Engineer: The target is a ThuA domain-containing protein from Bacillales.

Target sequence: MTKYVGNGGSWLAWHSGLASFPVEGAYIKMLKGYFLYHPEKLHLVHYKAFANNSVLPSTTSFEIVDEHYFVHCDSENTNVFLYSESIDGQSAAGWSHSFGEGKVCCLTPAHNKEGLLNEEFLEILRNCVNWLILR

Starting nanobody sequence: EVQLVESGGGLVQPGGSLRLSCAASDYLSNFIMMGWYRQAPGKGREFVAAIFIDDGTLYADSVKGRFTISRDNSKNTVYLQMNSLRAEDTAVYYCAAIPLSGGGEQYWGQGTQVTVSS

Predicted starting complex, target first:
């Protein structure tokens, strides 16, 4: 996995893929972030996406009733372009960076199908995929 | 476990057309994205086209205007219509899918050979 990306592969880690491996493992080091916690109850989660020179061409926001994923993110060494906020707090929700000759993109939304079908989220996902393939 | 089976590859002359098919062992509504990659001998795997669950599409610049991705949910099949084929389109074409259940992991087919040659 990490050898593939280091040699020029592209990788999207999404939702539960941020929680699947030990924190100190090579996979988590490649992602530059990992799942910490979510509240038991569903809440309205506000997502704010910020335009940048690489992943997102425009700034947007959207709301999903969902499990709010809170993550650790190595924000000094990655590009955070999406943030989340609810009554339970704030977190990074989307980030991207190079890894060796490859690219990595990570996204926290969403737990259920309704959230995943949100139009603004799908546009962000398409932009992430487009950025990953521009190599 | 999801299986993707490609078909429709073959030998074609420059300027010709082929339609590739990718049959999935699960409903297409269980994938957020399906698409096609290709790999020419001695080269890395290259993105070709993708179709999202909402029918949104992405294309590599090298195939825009010549290739069209589509799907038939009733047959659990994604298609790649390839027109105006060129020698540089010669490759093994792989179907890939990303499930809605998350994680970001892609499923891959075994590939189908496309050869464009006079």
């Amino acid at each position: 996995m990490t050898k593939y990306v280091g040699n020029g592969g592209s990788w999207l880690a999404w939702h539960s893929g941020l929680a699947s491996f030990p924190v100190e493992g090579a996979y988590i080091k490649m992602l530059k972030g990992y799942f910490l916690y979510h509240p038991e109850k569903l809440h309205l989660v506000h997502y704010k996406a910020f335009a940048n020179n690489s992943v997102l061409p425009s700034t947007t926001s959207f709301e999903i009733v969902d499990e709010h994923y809170f993550v650790h993110c190595d924000s000094e060494n990655t590009n955070v372009f999406l943030y989340s906020e609810s009554i339970d707090g704030q977190s990074a929700a989307g980030w991207s960076h190079s890894f060796g000759e490859g690219k990595v993109c990570c996204l926290t939304p969403a737990h259920n199908k309704e959230g995943l079908l949100n139009e603004e989220f799908l546009e962000i996902l398409r932009n992430c995929v487009n950025w990953l393939i521009l190599r | 476990e999801v299986q993707l089976v490609e078909s429709g590859g073959g030998l074609v002359q420059p300027g010709g057309s082929l339609r590739l098919s990718c049959a999935a062992s699960d409903y297409l509504s269980n994938f957020i994205m399906m698409g096609w990659y290709r790999q020419a001998p001695g080269k890395g795997r290259e993105f070709v086209a993708a179709i999202f669950i909402d029918d949104g599409t992405l294309y590599a610049d090298s195939v825009k205007g010549r290739f069209t991705i589509s799907r038939d949910n009733s047959k659990n099949t994604v298609y790649l219509q390839m027109n105006s084929l060129r020698a540089e389109d010669t490759a093994v074409y792989y179907c890939a899918a990303i499930p809605l259940s998350g994680g970001g992991e892609q499923y891959w087919g075994q590939g189908t050979q496309v050869t464009v040659s006079s």

Analyst: Every structure and effect on binding described here is computed rather than measured.

Engineer: What does Phe52Asp/Pro99Leu do to the nanobody?

Analyst: It is predicted to bind far more weakly. Binder Phe52, in CDR2, originally rests against target Leu125, Arg126 and Val129, while Pro99, in CDR3, grazes target Trp14. The variant has no reliable placement. A carboxylate probably suits that largely nonpolar helix face poorly, though Leu99 may contribute.

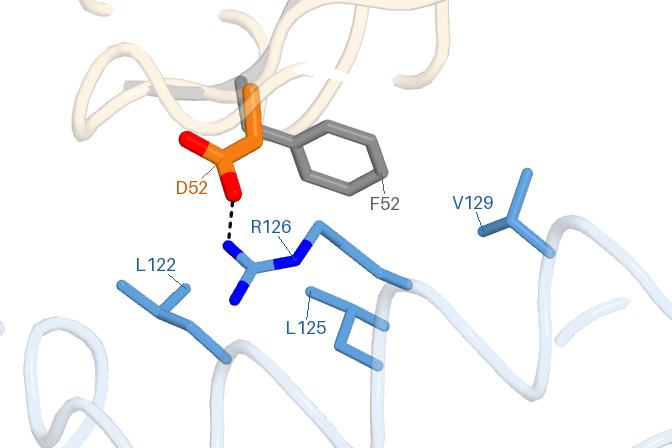
Phe52Asp beside target Leu125, Arg126 and Val129, with the old side chain gray, the new one orange and target residues blue. The close-ups each come from a single predicted structure, whose polar contacts are dashed; the text goes by what most predictions agree on, which may be fewer bonds.

Engineer: How about Gly102Leu/Gly103Asp in CDR3?

Analyst: That comes out far behind in the prediction. Both glycines skim target Ser16, and Gly103 also brushes target Leu12, Trp14 and Gly17. No convincing complex emerges after the change, so the loop may need small or flexible residues here.

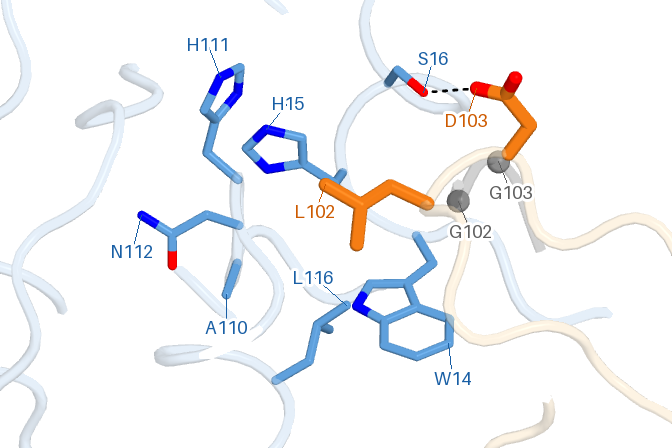
Gly102Leu/Gly103Asp near target Trp14, His15, Ser16 and His111.

Engineer: And Pro99Gly/Gly102Ser, in the same loop?

Analyst: Predicted binding is essentially unchanged, and the starting design remains the incumbent. Position 99 gives up its faint contact with target Trp14, Ser102 settles against target His15 and His111, and binder Leu100 reaches target Leu117. A floppier loop might offset the added contacts.

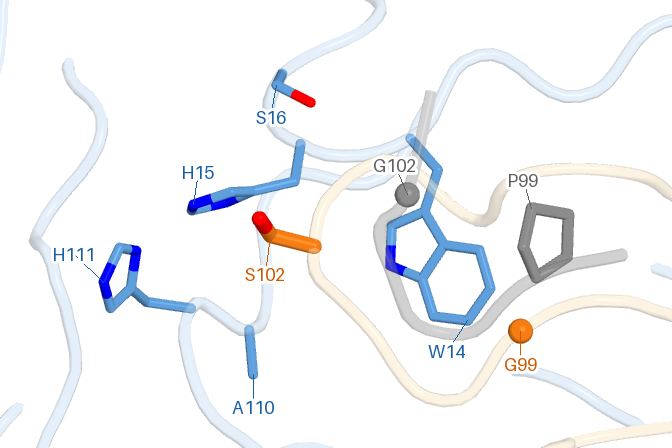
Pro99Gly/Gly102Ser with target Trp14, His15, Ser16 and His111.

Engineer: What happens with Ile53Trp in CDR2?

Analyst: The variant is predicted to bind more weakly. Ile53 nestles against target Leu117 and Leu122, whereas tryptophan meets Leu122 and Arg126, and the nanobody shifts. Binder Leu58 gains target Ile133 and Leu134, and binder Ile98 gains target Val129. However, binder Ile32 loses target Trp14 and Leu122, and binder Phe52 loses target Leu125. The bulky ring seems to displace better packing than it creates.

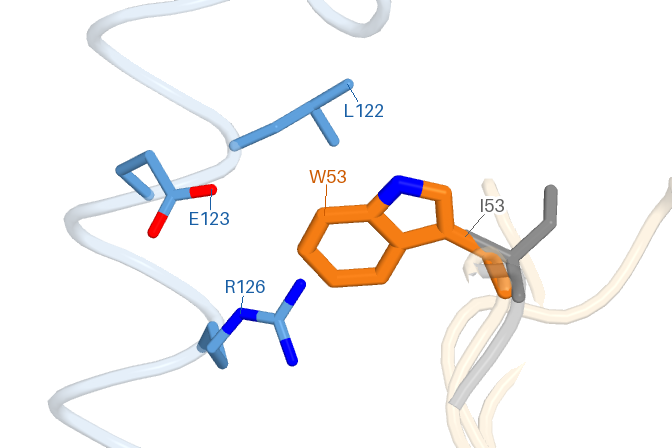
Ile53Trp with target Leu122, Glu123 and Arg126, the old binder overlaid on the new pose.

Engineer: How does Leu58Tyr/Gly103Asp fare?

Analyst: It falls far behind in the prediction. Leu58, in CDR2, lies against target Val129 and Asn130, and Gly103 skims the target's Trp14 region; their replacements cannot be placed with confidence. Asp103 recurs in a large loss, which makes it suspect without clearing Tyr58.

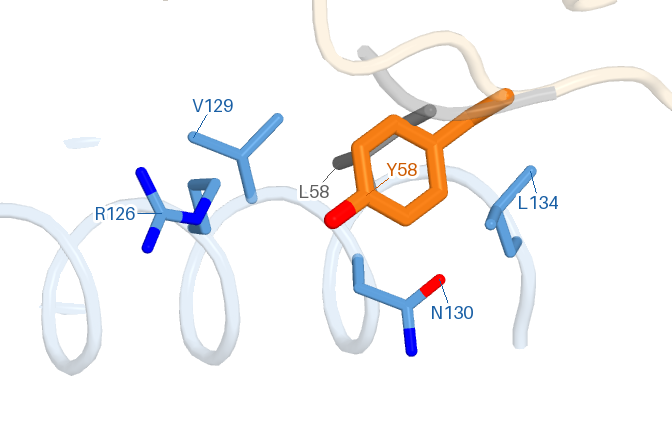
Leu58Tyr among target Arg126, Val129, Asn130 and Leu134.

Engineer: What about Gly102Ser/Gly103Tyr?

Analyst: Weaker binding is predicted. The glycines' light contacts around target Ser16 give way to an uncertain arrangement. Since Ser102 is tolerated alongside Gly99, the likelier problem is fitting a large ring at position 103.

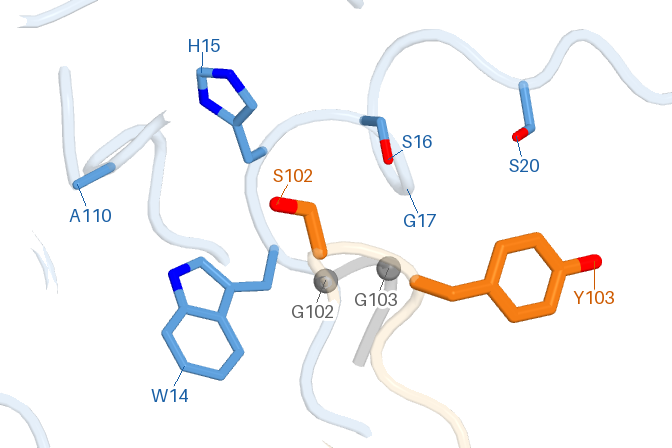
Gly102Ser/Gly103Tyr near target Trp14, His15, Ser16 and Gly17.

Engineer: What does the trial of Phe52Gln/Ile53Trp show?

Analyst: This pair is predicted to bind much more weakly. The original residues together cover target Leu117, Leu122, Leu125, Arg126 and Val129, and the variant finds no dependable fit. The loss exceeds that of Ile53Trp alone, suggesting that polar glutamine cannot replace phenylalanine's broad nonpolar surface.

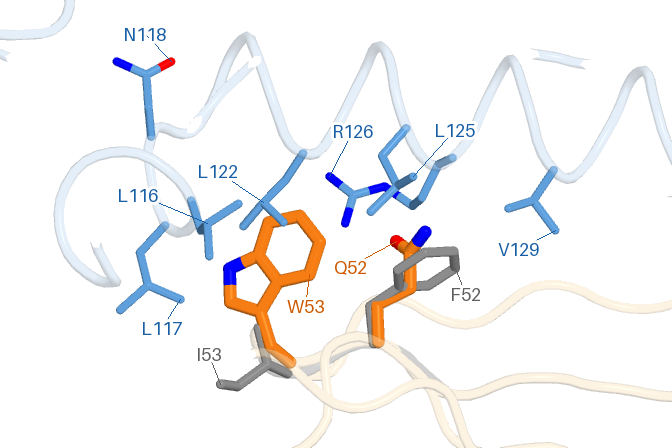
Phe52Gln/Ile53Trp overlaid on the earlier design's pose, with target Leu117, Leu122, Leu125, Arg126 and Val129.

Engineer: And Ile32Val/Gly102Glu?

Analyst: The prediction puts it far behind. Ile32, in CDR1, fits against target Trp14, Leu122 and Leu125, while Gly102 just reaches target Ser16. The new contacts are unclear. Shorter valine could underfill the hydrophobic patch, or glutamate could bring an unwelcome charge; the trial cannot separate them.

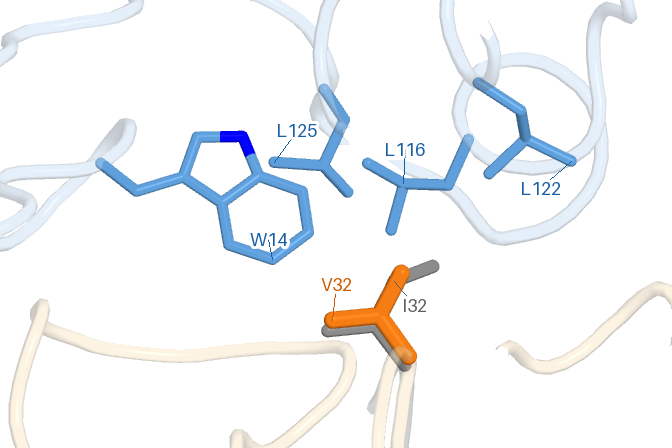
Ile32Val facing target Trp14, Leu116, Leu122 and Leu125.

Engineer: What comes of Tyr59Lys/Gly102Ser?

Analyst: It is predicted to bind more tightly and becomes the incumbent, carrying both substitutions forward. Tyr59, in CDR2, has no consistent partner, and lysine only brushes target Leu134. Position 102 goes from grazing target Ser16 to no persistent contact. These small differences do not explain the gain.

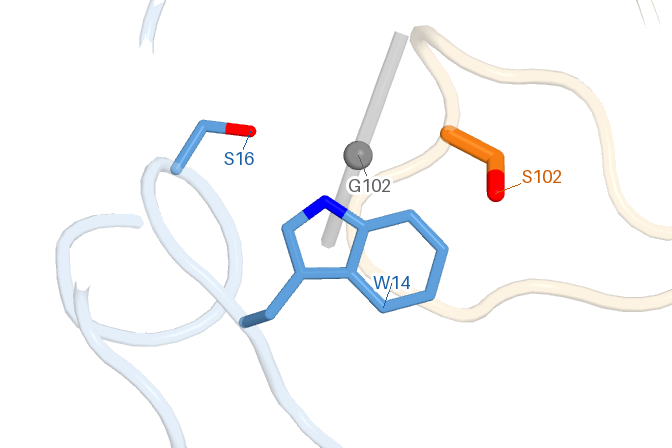
Gly102Ser near target Trp14 and Ser16.

Engineer: On that background, what does Leu100Asn/Gly104Phe do in CDR3?

Analyst: It comes out far behind in the prediction. Leu100 leans on target Lys113 and Leu116, and Gly104 lightly meets target Leu12 and Trp14. The variant's placement is unreliable. Asparagine may sacrifice hydrophobic contact, and phenylalanine may crowd the loop.

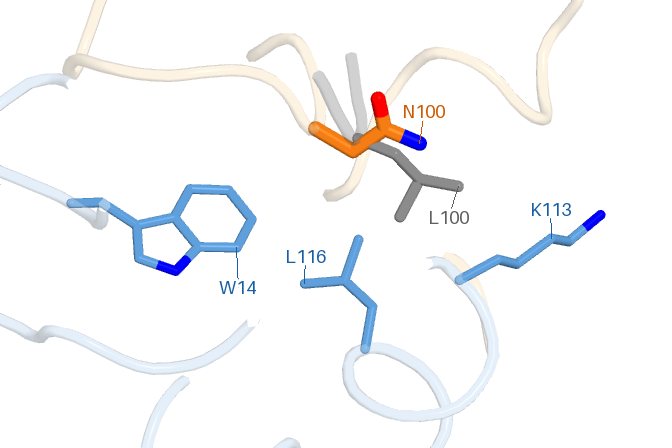
Leu100Asn beside target Trp14, Lys113 and Leu116.

Engineer: How about Ile53Glu/Gly104Met?

Analyst: Much weaker binding is predicted, with no trustworthy complex. Glutamate puts a charge where isoleucine meets target Leu117 and Leu122, while methionine adds bulk where glycine skims target Leu12 and Trp14. Either could be responsible.

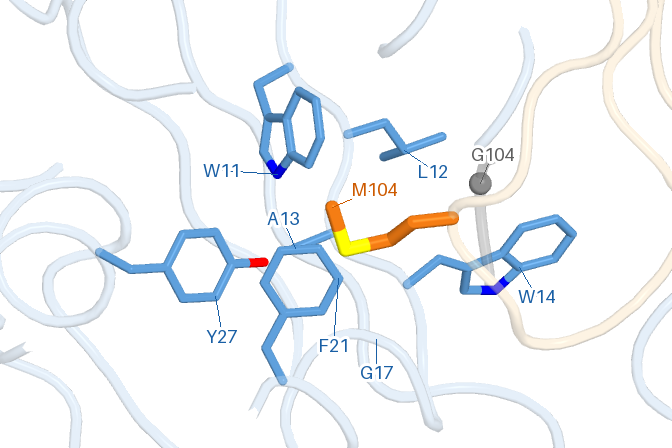
Gly104Met with target Leu12, Trp14, Gly17 and Phe21.

Engineer: What does Asp54Asn do in CDR2?

Analyst: It comes out ahead in the prediction and joins the incumbent. Aspartate forms a salt bridge with target Arg126; asparagine instead hydrogen-bonds to target Glu119, and both touch target Leu122. The amide can donate a hydrogen bond and may relieve repulsion from the target's Glu119 and Glu123, apparently outweighing the lost ion pair.

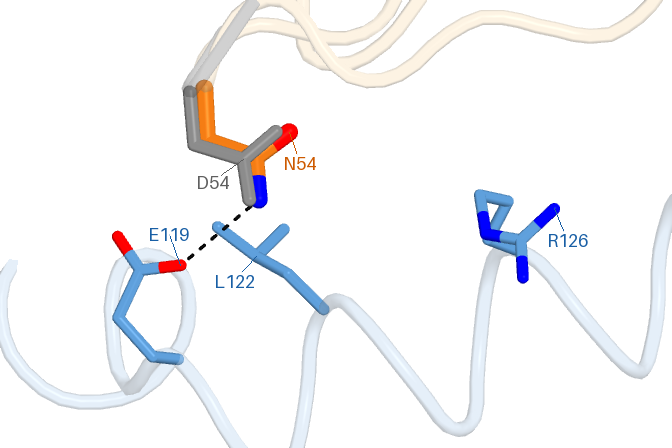
Asp54Asn with target Glu119, Leu122 and Arg126.

Engineer: And Lys59Asn?

Analyst: The two come out about level in the prediction, so Lys59 stays. Either side chain merely grazes target Leu134, suggesting that positive charge is not essential here.

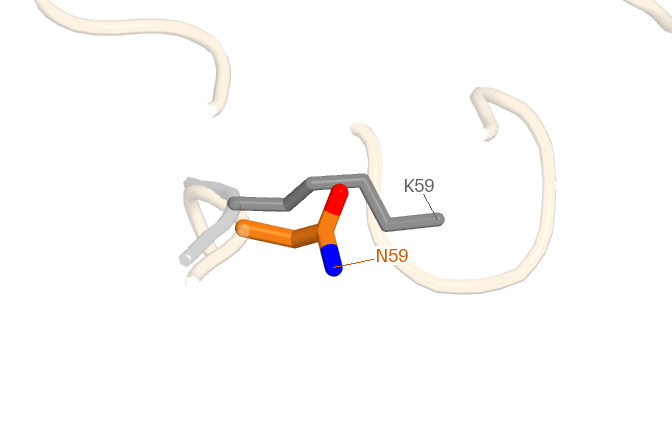
Lys59Asn, with no target residue near enough to draw.

Engineer: What happens with Met33Glu/Asn54Asp?

Analyst: That variant is predicted to bind far more weakly. Met33, in CDR1, sits against target Val129, which glutamate hardly reaches. Asp54 trades the hydrogen bond with target Glu119 for the earlier salt bridge, and binder Ile32 loses target Leu116. Reverting position 54 undoes a predicted gain, but the larger drop suggests that a charge beside nonpolar valine also hurts.

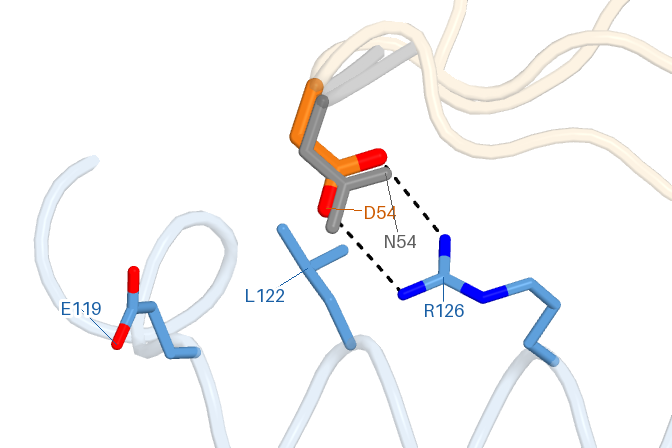
Asn54Asp with target Glu119, Leu122 and Arg126.

Engineer: How does Gly56Lys/Lys59Leu fare in CDR2?

Analyst: It is predicted to bind more tightly, and both substitutions are kept. Gly56 has no regular partner, whereas lysine lightly touches target Glu123 and Arg126. Leu59 still only brushes target Leu134, and binder Gly103 loses a backbone hydrogen bond with target Trp14. Attraction to the glutamate or a better nonpolar match at position 59 could help, but neither effect is isolated.

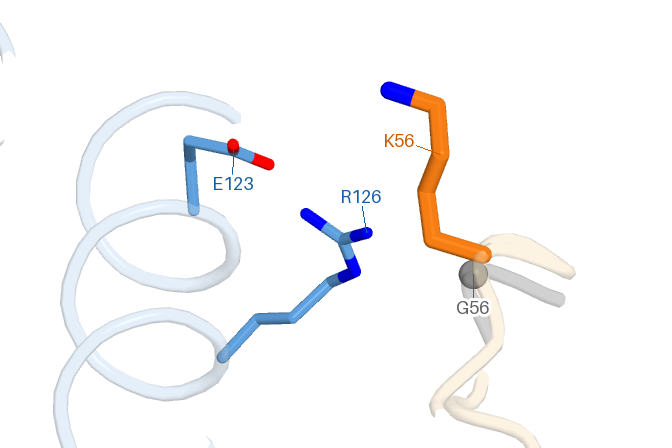
Gly56Lys near target Glu123 and Arg126.

Engineer: Which design is best overall?

Analyst: The one carrying Asp54Asn/Gly56Lys/Tyr59Leu/Gly102Ser, numbered sequentially along the chain rather than by an antibody scheme. It is predicted to bind far more tightly than the start, with moderate confidence in its interface.

Final sequence: EVQLVESGGGLVQPGGSLRLSCAASDYLSNFIMMGWYRQAPGKGREFVAAIFINDKTLLADSVKGRFTISRDNSKNTVYLQMNSLRAEDTAVYYCAAIPLSSGGEQYWGQGTQVTVSS

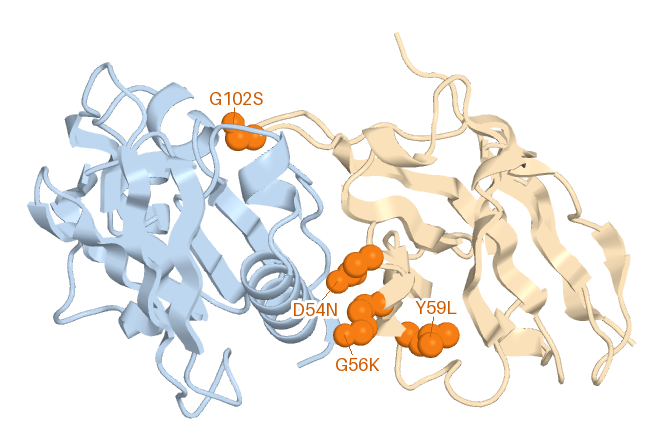
The final complex, with the target pale blue, the binder pale orange and side chains that differ from the start as orange spheres.

Engineer: What does this target want from a binder?

Analyst: The predictions favor hydrophobic side chains along its helices. Binder Ile32 covers target Trp14, Leu116, Leu122 and Leu125, while binder Ile53 and Leu100 share target Leu117. Binder Met33, Phe52 and Leu58 surround target Val129, and the framework's Phe47 meets target Ile133 and Leu134.

Around that core, they favor a neutral amide at binder position 54, facing target Glu119. Binder Lys56, Leu59 and Ser102 belong to favorable pairs, though their individual value is unresolved. The predictions argue against tryptophan at binder position 53 and, less directly because the evidence comes from paired substitutions, against polar or acidic replacements at 33, 52, 53 and 100, and against bulky or charged residues at 102 through 104.